The target is an addiction module antidote protein of the HigA family, from bacteria.

Target sequence: MVDRYPSGKIHRPPTHPGAILREDTLPELGLSVTAFARGIHASRQSVHKILAEKKGITPEMALKIGKFLGNGPTLWLKMQQAYDLYRAERAIADELETIDACRGQ

Starting nanobody, numbered sequentially along its chain like the target: QVQLVESGGGLVQAGDSLRLSCAASGRYLWIYDRGWFRQALGKEREFVAVISWDGDITYYTDSVKGRFTISRDNAKNTVYLQMNSLKPEDTAVYYCARPNGLSGYRYLLSGSYAYWGQGTQVTVSS

All structures and binding outcomes here are computed predictions, and none has been measured.

Round 1 mutates the binder's Leu29 to Ser in CDR1 and Asn100 to Arg in CDR3. Leu29 has no stable contact, and Asn100 only grazes the target's Glu28. Does this variant bind more tightly than the starting design?

Prediction: Yes, more tightly, and it becomes the running best. Arg100 packs against Glu28 and forms a salt bridge with it, while the binder's Tyr28 gains packing on the target's Thr15 and Glu23. Ser29 stays out of contact. A long, positive side chain suits an acidic partner, though the two mutations share the credit.

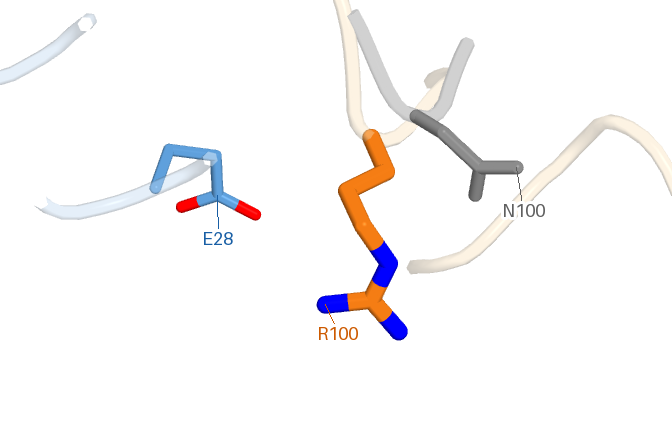
Asn100 to Arg beside the target's Glu28, with the old side chain gray, the new one orange and target residues blue. Each close-up shows one of several predicted models, with close polar atoms joined by dashes; a bond that most other predictions lack is treated as absent in the text.

Round 2 changes Tyr28 to His, Trp30 to Met and, in CDR2, Trp53 to Ile. Tyr28 rests on the target's Thr15, Ile20, Glu23 and Asp24, and hydrogen-bonds to Glu23. Trp30 covers the target's Ile20, Leu75 and Met79, and Trp53 also meets Leu75. Would these mutations compromise the binder's hold?

Prediction: Yes, probably severely. The variant finds no reliable docking position. Shrinking three aromatic side chains at once likely gives up too much packing surface.

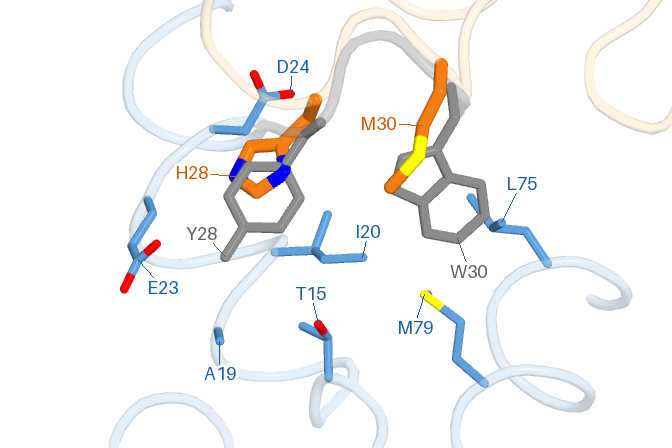
Tyr28 to His and Trp30 to Met, overlaid on the earlier pose near the target's Ile20, Glu23, Asp24, Leu75 and Met79.

Round 3 takes Tyr32 to Phe. This CDR1 tyrosine packs against the target's Asp24 and hydrogen-bonds to it. Will the target be bound less tightly?

Prediction: Yes, far less tightly, with no dependable model of the complex. Phenylalanine keeps the ring and lacks only the hydroxyl, which suggests that Asp24 needs a hydrogen-bond donor here.

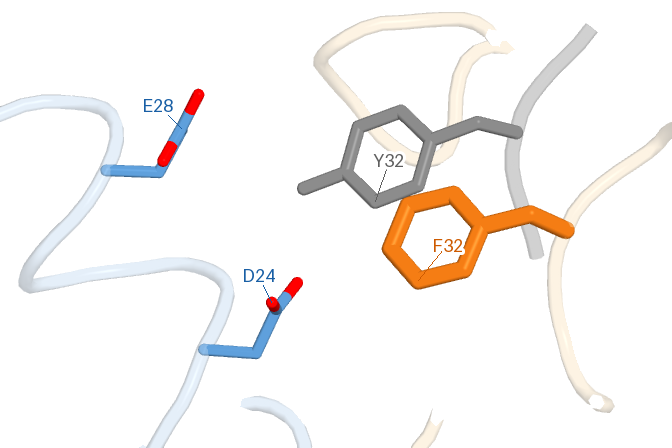
Tyr32 to Phe near the target's Asp24 and Glu28.

Round 4 changes Gly104 to Leu in CDR3, where the glycine just brushes the target's Gly70. Does this variant bind more tightly than the running best?

Prediction: Yes, more tightly, so Leu104 is carried forward. It makes no lasting contact with the target, leaving the gain unexplained by the interface. Replacing a flexible glycine may steady the loop.

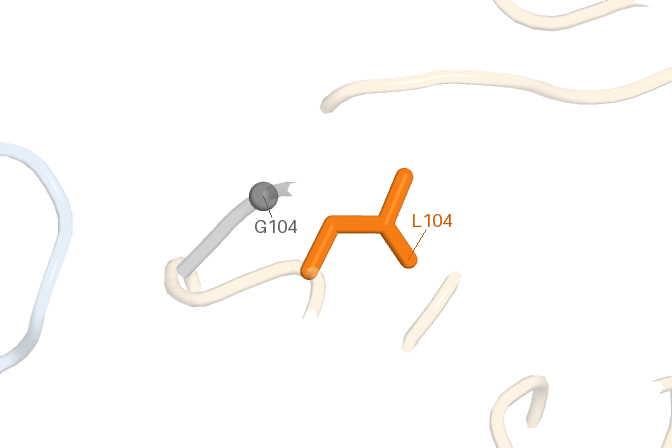
Gly104 to Leu, with no target residue close enough to draw.

Round 5 combines Arg27 to Gln, Tyr32 to Gly and Gly101 to Met. Arg27, in CDR1, forms a salt bridge with the target's Glu23, Tyr32 holds the target's Asp24, and Gly101, in CDR3, lightly touches the target's Leu29. Would this weaken the hold?

Prediction: Yes, probably by a lot, and the binder's placement becomes uncertain. Losing Tyr32 could be enough, given round 3, but the mutations also remove a positive charge and add bulk near the target's surface.

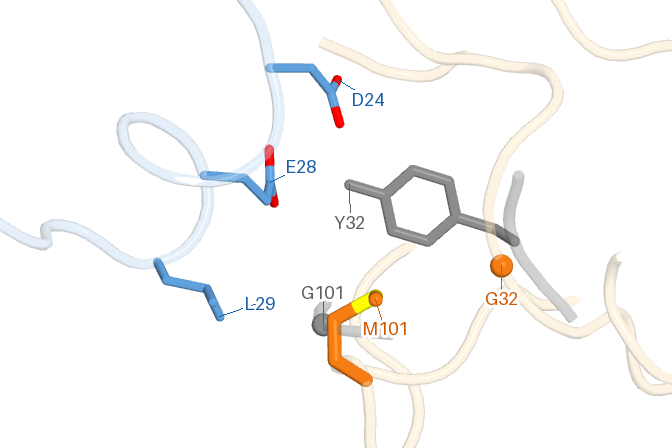
Gly101 to Met and Tyr32 to Gly, overlaid on the earlier pose near the target's Asp24, Glu28 and Leu29.

Round 6 changes Leu102 to Val. From CDR3, the leucine packs against the target's Asn71 and Trp76. Will the target be bound less tightly?

Prediction: Yes, less tightly. Val102 keeps neither contact. Valine is also hydrophobic, but being a carbon shorter, it probably cannot reach those residues.

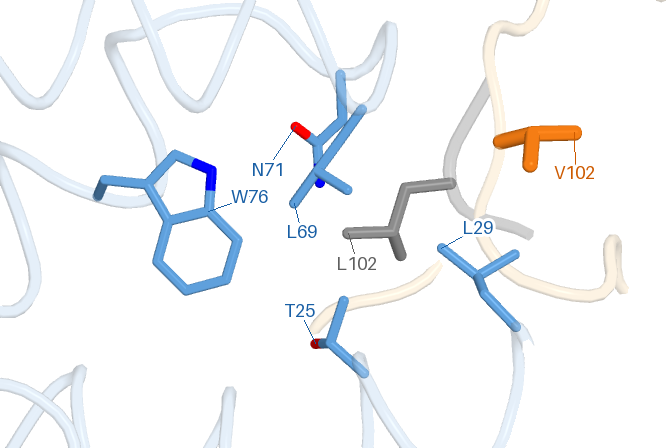
Leu102 to Val near the target's Leu29, Leu69, Asn71 and Trp76.

Round 7 pairs Arg27 to Tyr with Tyr32 to Arg, replacing the partners of the target's Glu23 and Asp24, respectively. Does this variant bind more tightly than the running best?

Prediction: No, less tightly. Arg32 forms a salt bridge with Asp24, but Tyr27 lets go of Glu23. The binder's Arg98 and Tyr115 lose contacts with the target's Glu28, and Trp30 leaves the target's Leu75. New contacts from the binder's Trp53 and Asp56 to the target's Lys78 apparently do not compensate. Still, the complex keeps a defined pose, consistent with position 32 needing a donor.

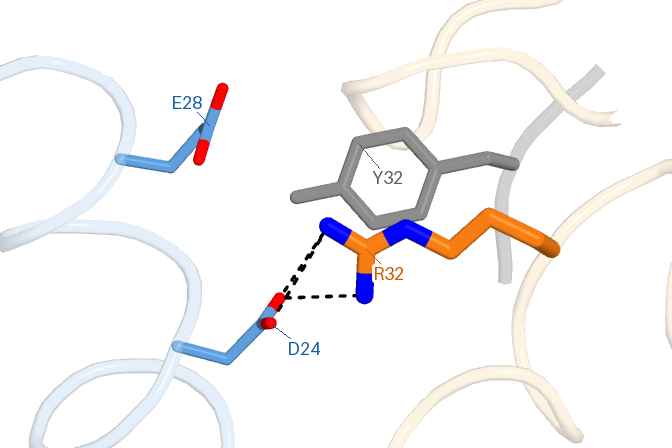
Tyr32 to Arg near the target's Asp24 and Glu28.

Round 8 joins Tyr32 to Gly with Ser103 to Asp. Tyr32 hydrogen-bonds to the target's Asp24, while Ser103, in CDR3, sits against Gly70 in a target loop. Is the hold likely to suffer?

Prediction: Yes, badly, and no credible pose emerges. Glycine offers Asp24 neither a ring nor a side-chain donor, making it the likelier cause, although Asp103 may contribute.

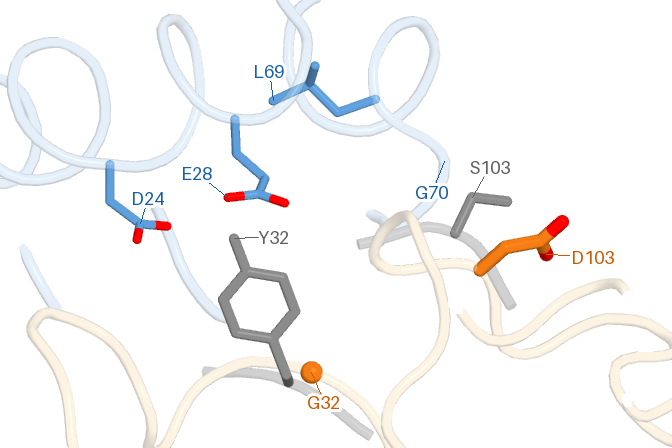
Ser103 to Asp and Tyr32 to Gly, overlaid on the earlier pose near the target's Asp24, Glu28, Leu69 and Gly70.

Round 9 changes Tyr28 to Lys. The tyrosine lies across the target's Ile20, Glu23 and Asp24, with a hydrogen bond to Glu23. Will the target be bound less tightly?

Prediction: Yes, much less tightly, and the binder has no clear seat. Lysine's charge complements the acids, but its slender chain probably cannot replace a broad ring lying against this helix.

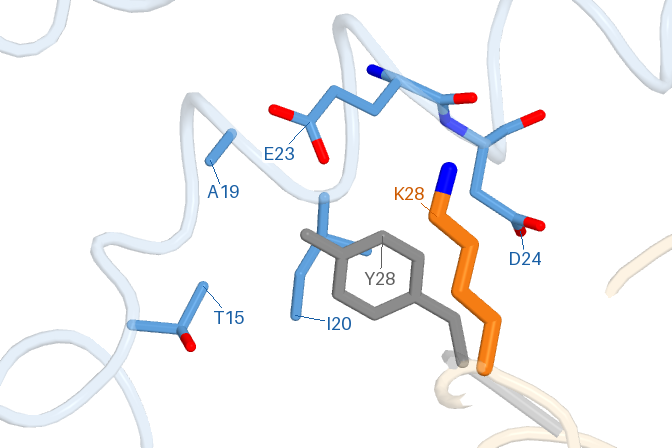
Tyr28 to Lys, overlaid on the earlier pose near the target's Thr15, Ile20, Glu23 and Asp24.

Round 10 brings Ile31 to Val, Ser103 to Asp and Tyr113 to Arg. Ile31, in CDR1, packs on the target's Ile20 and Leu75, Ser103 meets the target's Gly70, and Tyr113, in CDR3, has no stable contact. Does this variant bind more tightly than the running best?

Prediction: No, less tightly. Val31 keeps Leu75 but loses Ile20, Asp103 still meets Gly70, and Arg113 makes no lasting contact. The binder's Trp30 and Arg100 lose packing on the target's Leu75 and Glu28, respectively, while Trp53 gains the target's Lys78. Looser hydrophobic packing is a plausible cause, though no mutation is isolated.

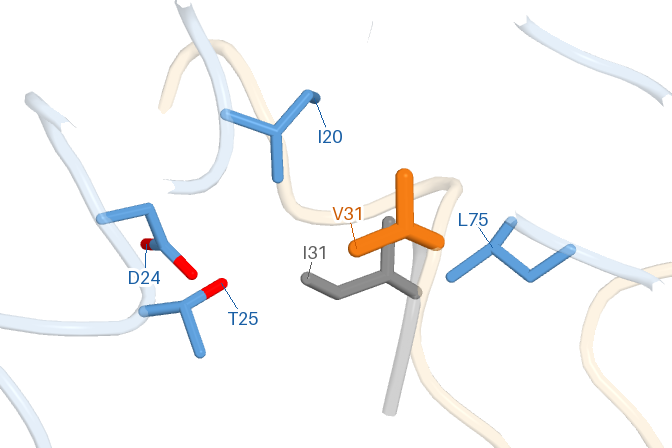
Ile31 to Val near the target's Ile20, Asp24, Thr25 and Leu75.

Round 11 combines Ile31 to Val, Arg98 to Tyr and Leu102 to Lys. On the target, Ile31 touches Ile20 and Leu75, CDR3's Arg98 forms a salt bridge with Glu28, and Leu102 touches Asn71 and Trp76. Would these mutations compromise the hold?

Prediction: Yes, probably greatly, leaving no trustworthy pose. Removing a salt bridge, trimming a hydrophobic side chain and placing a charge by Trp76 could each do harm.

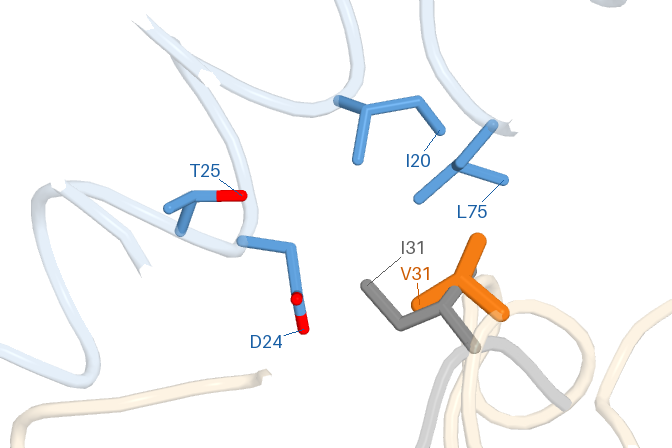
Ile31 to Val beside the target's Ile20, Asp24, Thr25 and Leu75.

Round 12 changes only Ile31 to Met, at the position spanning the target's Ile20 and Leu75. Will the target be bound less tightly?

Prediction: Yes, far less tightly. Met31 keeps both contacts and adds the target's Asp24, so contacts alone do not explain the drop. Isoleucine's particular shape may matter more than hydrophobicity alone.

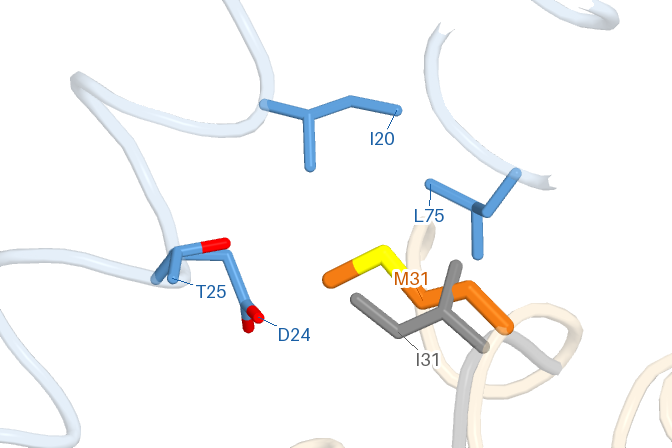
Ile31 to Met near the target's Ile20, Asp24, Thr25 and Leu75.

Round 13 takes Asp33 to Ser, at a CDR1 position with no stable target contact. Does this variant bind more tightly than the running best?

Prediction: Yes, more tightly, and Ser33 is kept. It makes no direct contact that would explain this. Removing a negative charge may ease the approach to the target's acidic Glu23, Asp24 and Glu28.

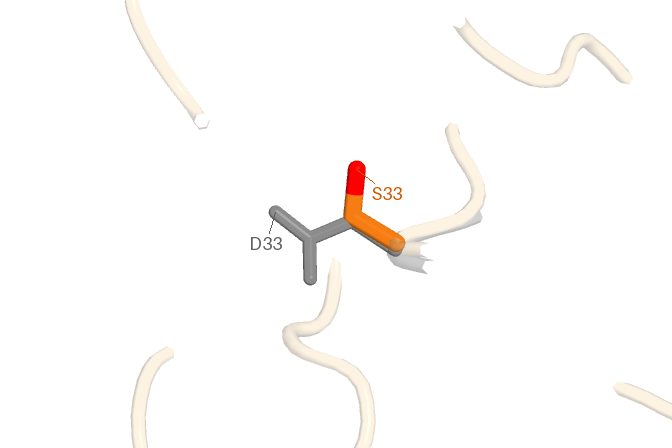
Asp33 to Ser, with no target residue close enough to draw.

Round 14 changes Arg27 to Met, Ile31 to Trp and Tyr32 to His. On the target, Arg27 pairs with Glu23, Ile31 packs on Ile20 and Leu75, and Tyr32 bonds to Asp24. Would this loosen the hold?

Prediction: Yes, it probably would. His32 preserves the hydrogen bond, but Met27 only skims Glu23, and Trp31 trades Leu75 for the target's Met79. The binder shifts, with Trp30 leaving Leu75 and Met79 for the target's Arg12, and Leu102 losing the target's Asn71. The lost salt bridge and the bulkier residue 31 may both contribute.

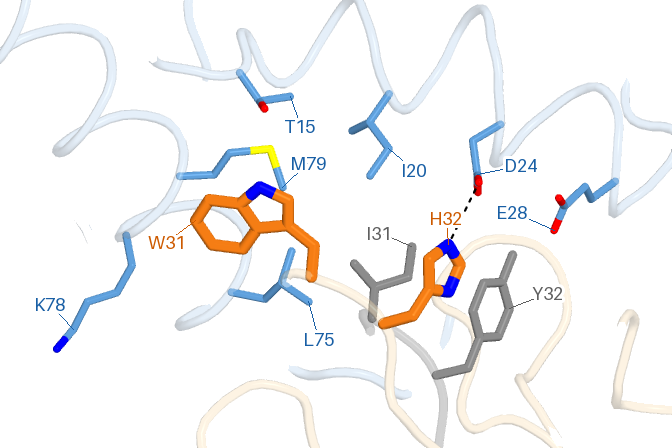
Ile31 to Trp and Tyr32 to His near the target's Ile20, Asp24, Leu75 and Met79.

Round 15 pairs Ser103 to Arg with Leu109 to Gly, both in CDR3. Ser103 rests on the target's Gly70, and Leu109 has no regular partner. Will the target be bound less tightly?

Prediction: No, about equally tightly, and the running best stands. Arg103 brushes the target's Leu69, Gly70 and Asn71, while Gly109 stays out of contact. None of those target residues is acidic, so arginine's charge probably gains little.

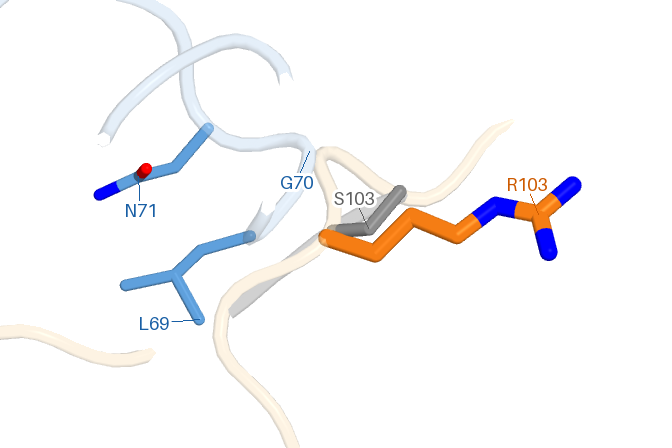
Ser103 to Arg near the target's Leu69, Gly70 and Asn71.

Round 16 changes Gly101 to Ile, where the glycine grazes the target's Leu29. Does this variant bind more tightly than the running best?

Prediction: No, far less tightly. Ile101 still only grazes Leu29, and the pose moves. The binder's Trp30 and Ile31 leave the target's Leu75, and Tyr115 loses packing on the target's Glu28, while new contacts form with the target's Met1 and Lys78. This position may need glycine's small size or backbone freedom, which also fits Met101 in round 5.

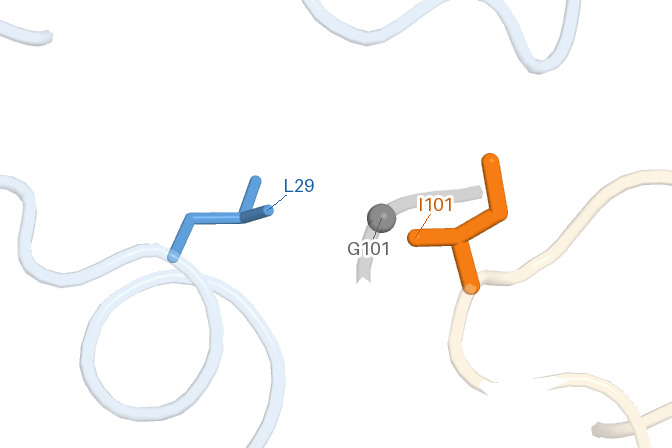
Gly101 to Ile beside the target's Leu29.

Round 17 takes Ser112 to Glu, at a CDR3 position without a lasting target contact. Would this compromise the hold?

Prediction: Unlikely; the hold probably stays about the same, and the running best is unchanged. Glu112 also stays out of contact, so its charge may be too remote to matter.

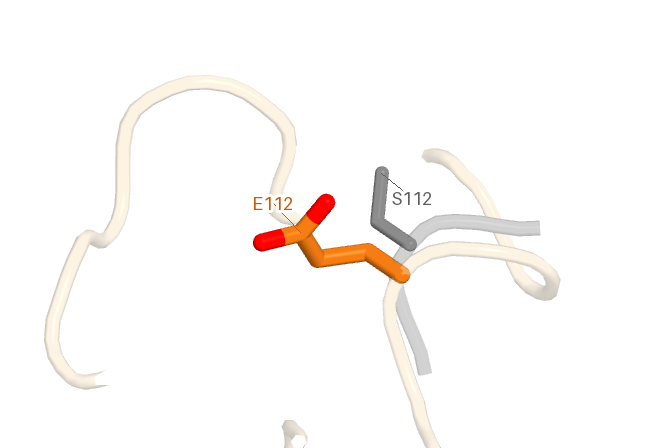
Ser112 to Glu, with no target residue close enough to draw.

Round 18 combines Ser103 to Arg, Tyr107 to Leu and Ser112 to Glu, all in CDR3. Only Ser103 has a stable contact, with the target's Gly70. Will the target be bound less tightly?

Prediction: No, more tightly, and all three are kept. Arg103 brushes the target's Leu69 and Gly70, while Leu107 and Glu112 stay out of contact. The binder's Leu104 now makes a backbone-to-backbone hydrogen bond with Gly70 and packs on the target's Asn71, and Tyr105 settles against Gly70. The loop seems to seat better. Leu107 is the only newcomer, but it is never tried alone, so the gain belongs to the combination.

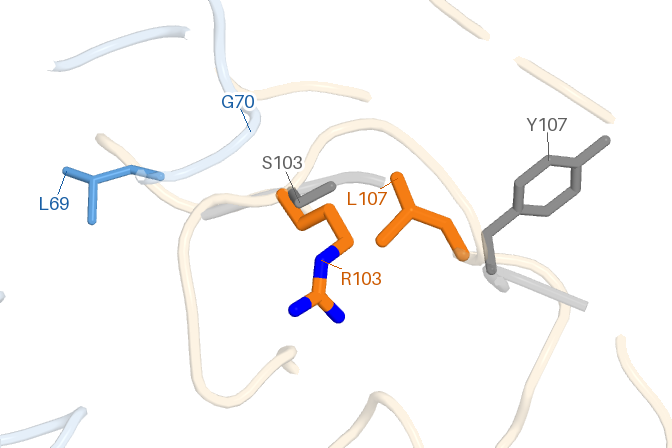
Ser103 to Arg and Tyr107 to Leu, shown with the target's Leu69 and Gly70.

This is the best design overall, predicted to bind far more tightly than the start, with a confidently modelled interface. It carries Leu29 to Ser, Asp33 to Ser, Asn100 to Arg, Ser103 to Arg, Gly104 to Leu, Tyr107 to Leu and Ser112 to Glu.

Final sequence: QVQLVESGGGLVQAGDSLRLSCAASGRYSWIYSRGWFRQALGKEREFVAVISWDGDITYYTDSVKGRFTISRDNAKNTVYLQMNSLKPEDTAVYYCARPRGLRLYRLLLSGEYAYWGQGTQVTVSS

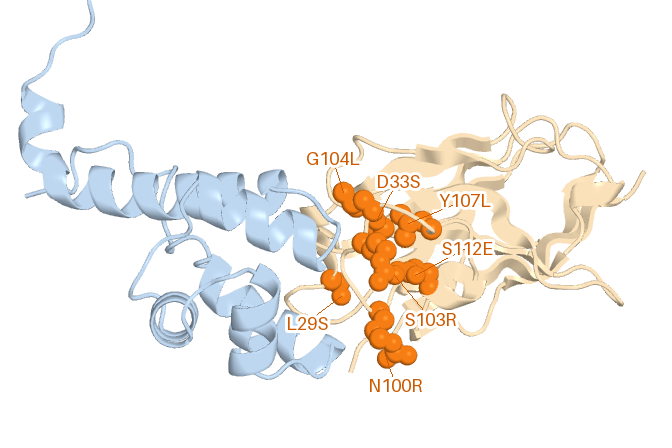
The whole final complex, with the target pale blue, the binder pale orange and side chains that differ from the start as orange spheres.

The predictions favor a binder that meets the target's acidic helix with positive charges and hydrogen-bond donors. That means Arg27 and Tyr28 for the target's Glu23, Tyr32 for its Asp24, and Arg98, Arg100 and Tyr115 for its Glu28. The target's hydrophobic Ile20, Leu75 and Met79 suit the binder's aromatic Tyr28, Trp30 and Trp53, together with isoleucine at 31. The target's Asn71 and Trp76 call for the reach of Leu102, and its Gly70 offers a backbone hydrogen bond to Leu104.

The predictions argue against removing the donor at binder position 32, trading the ring at 28 for a charge, reshaping Ile31, shortening Leu102 or enlarging Gly101. They favor keeping those residues and tuning loosely engaged loop positions nearby, such as 33 and 104.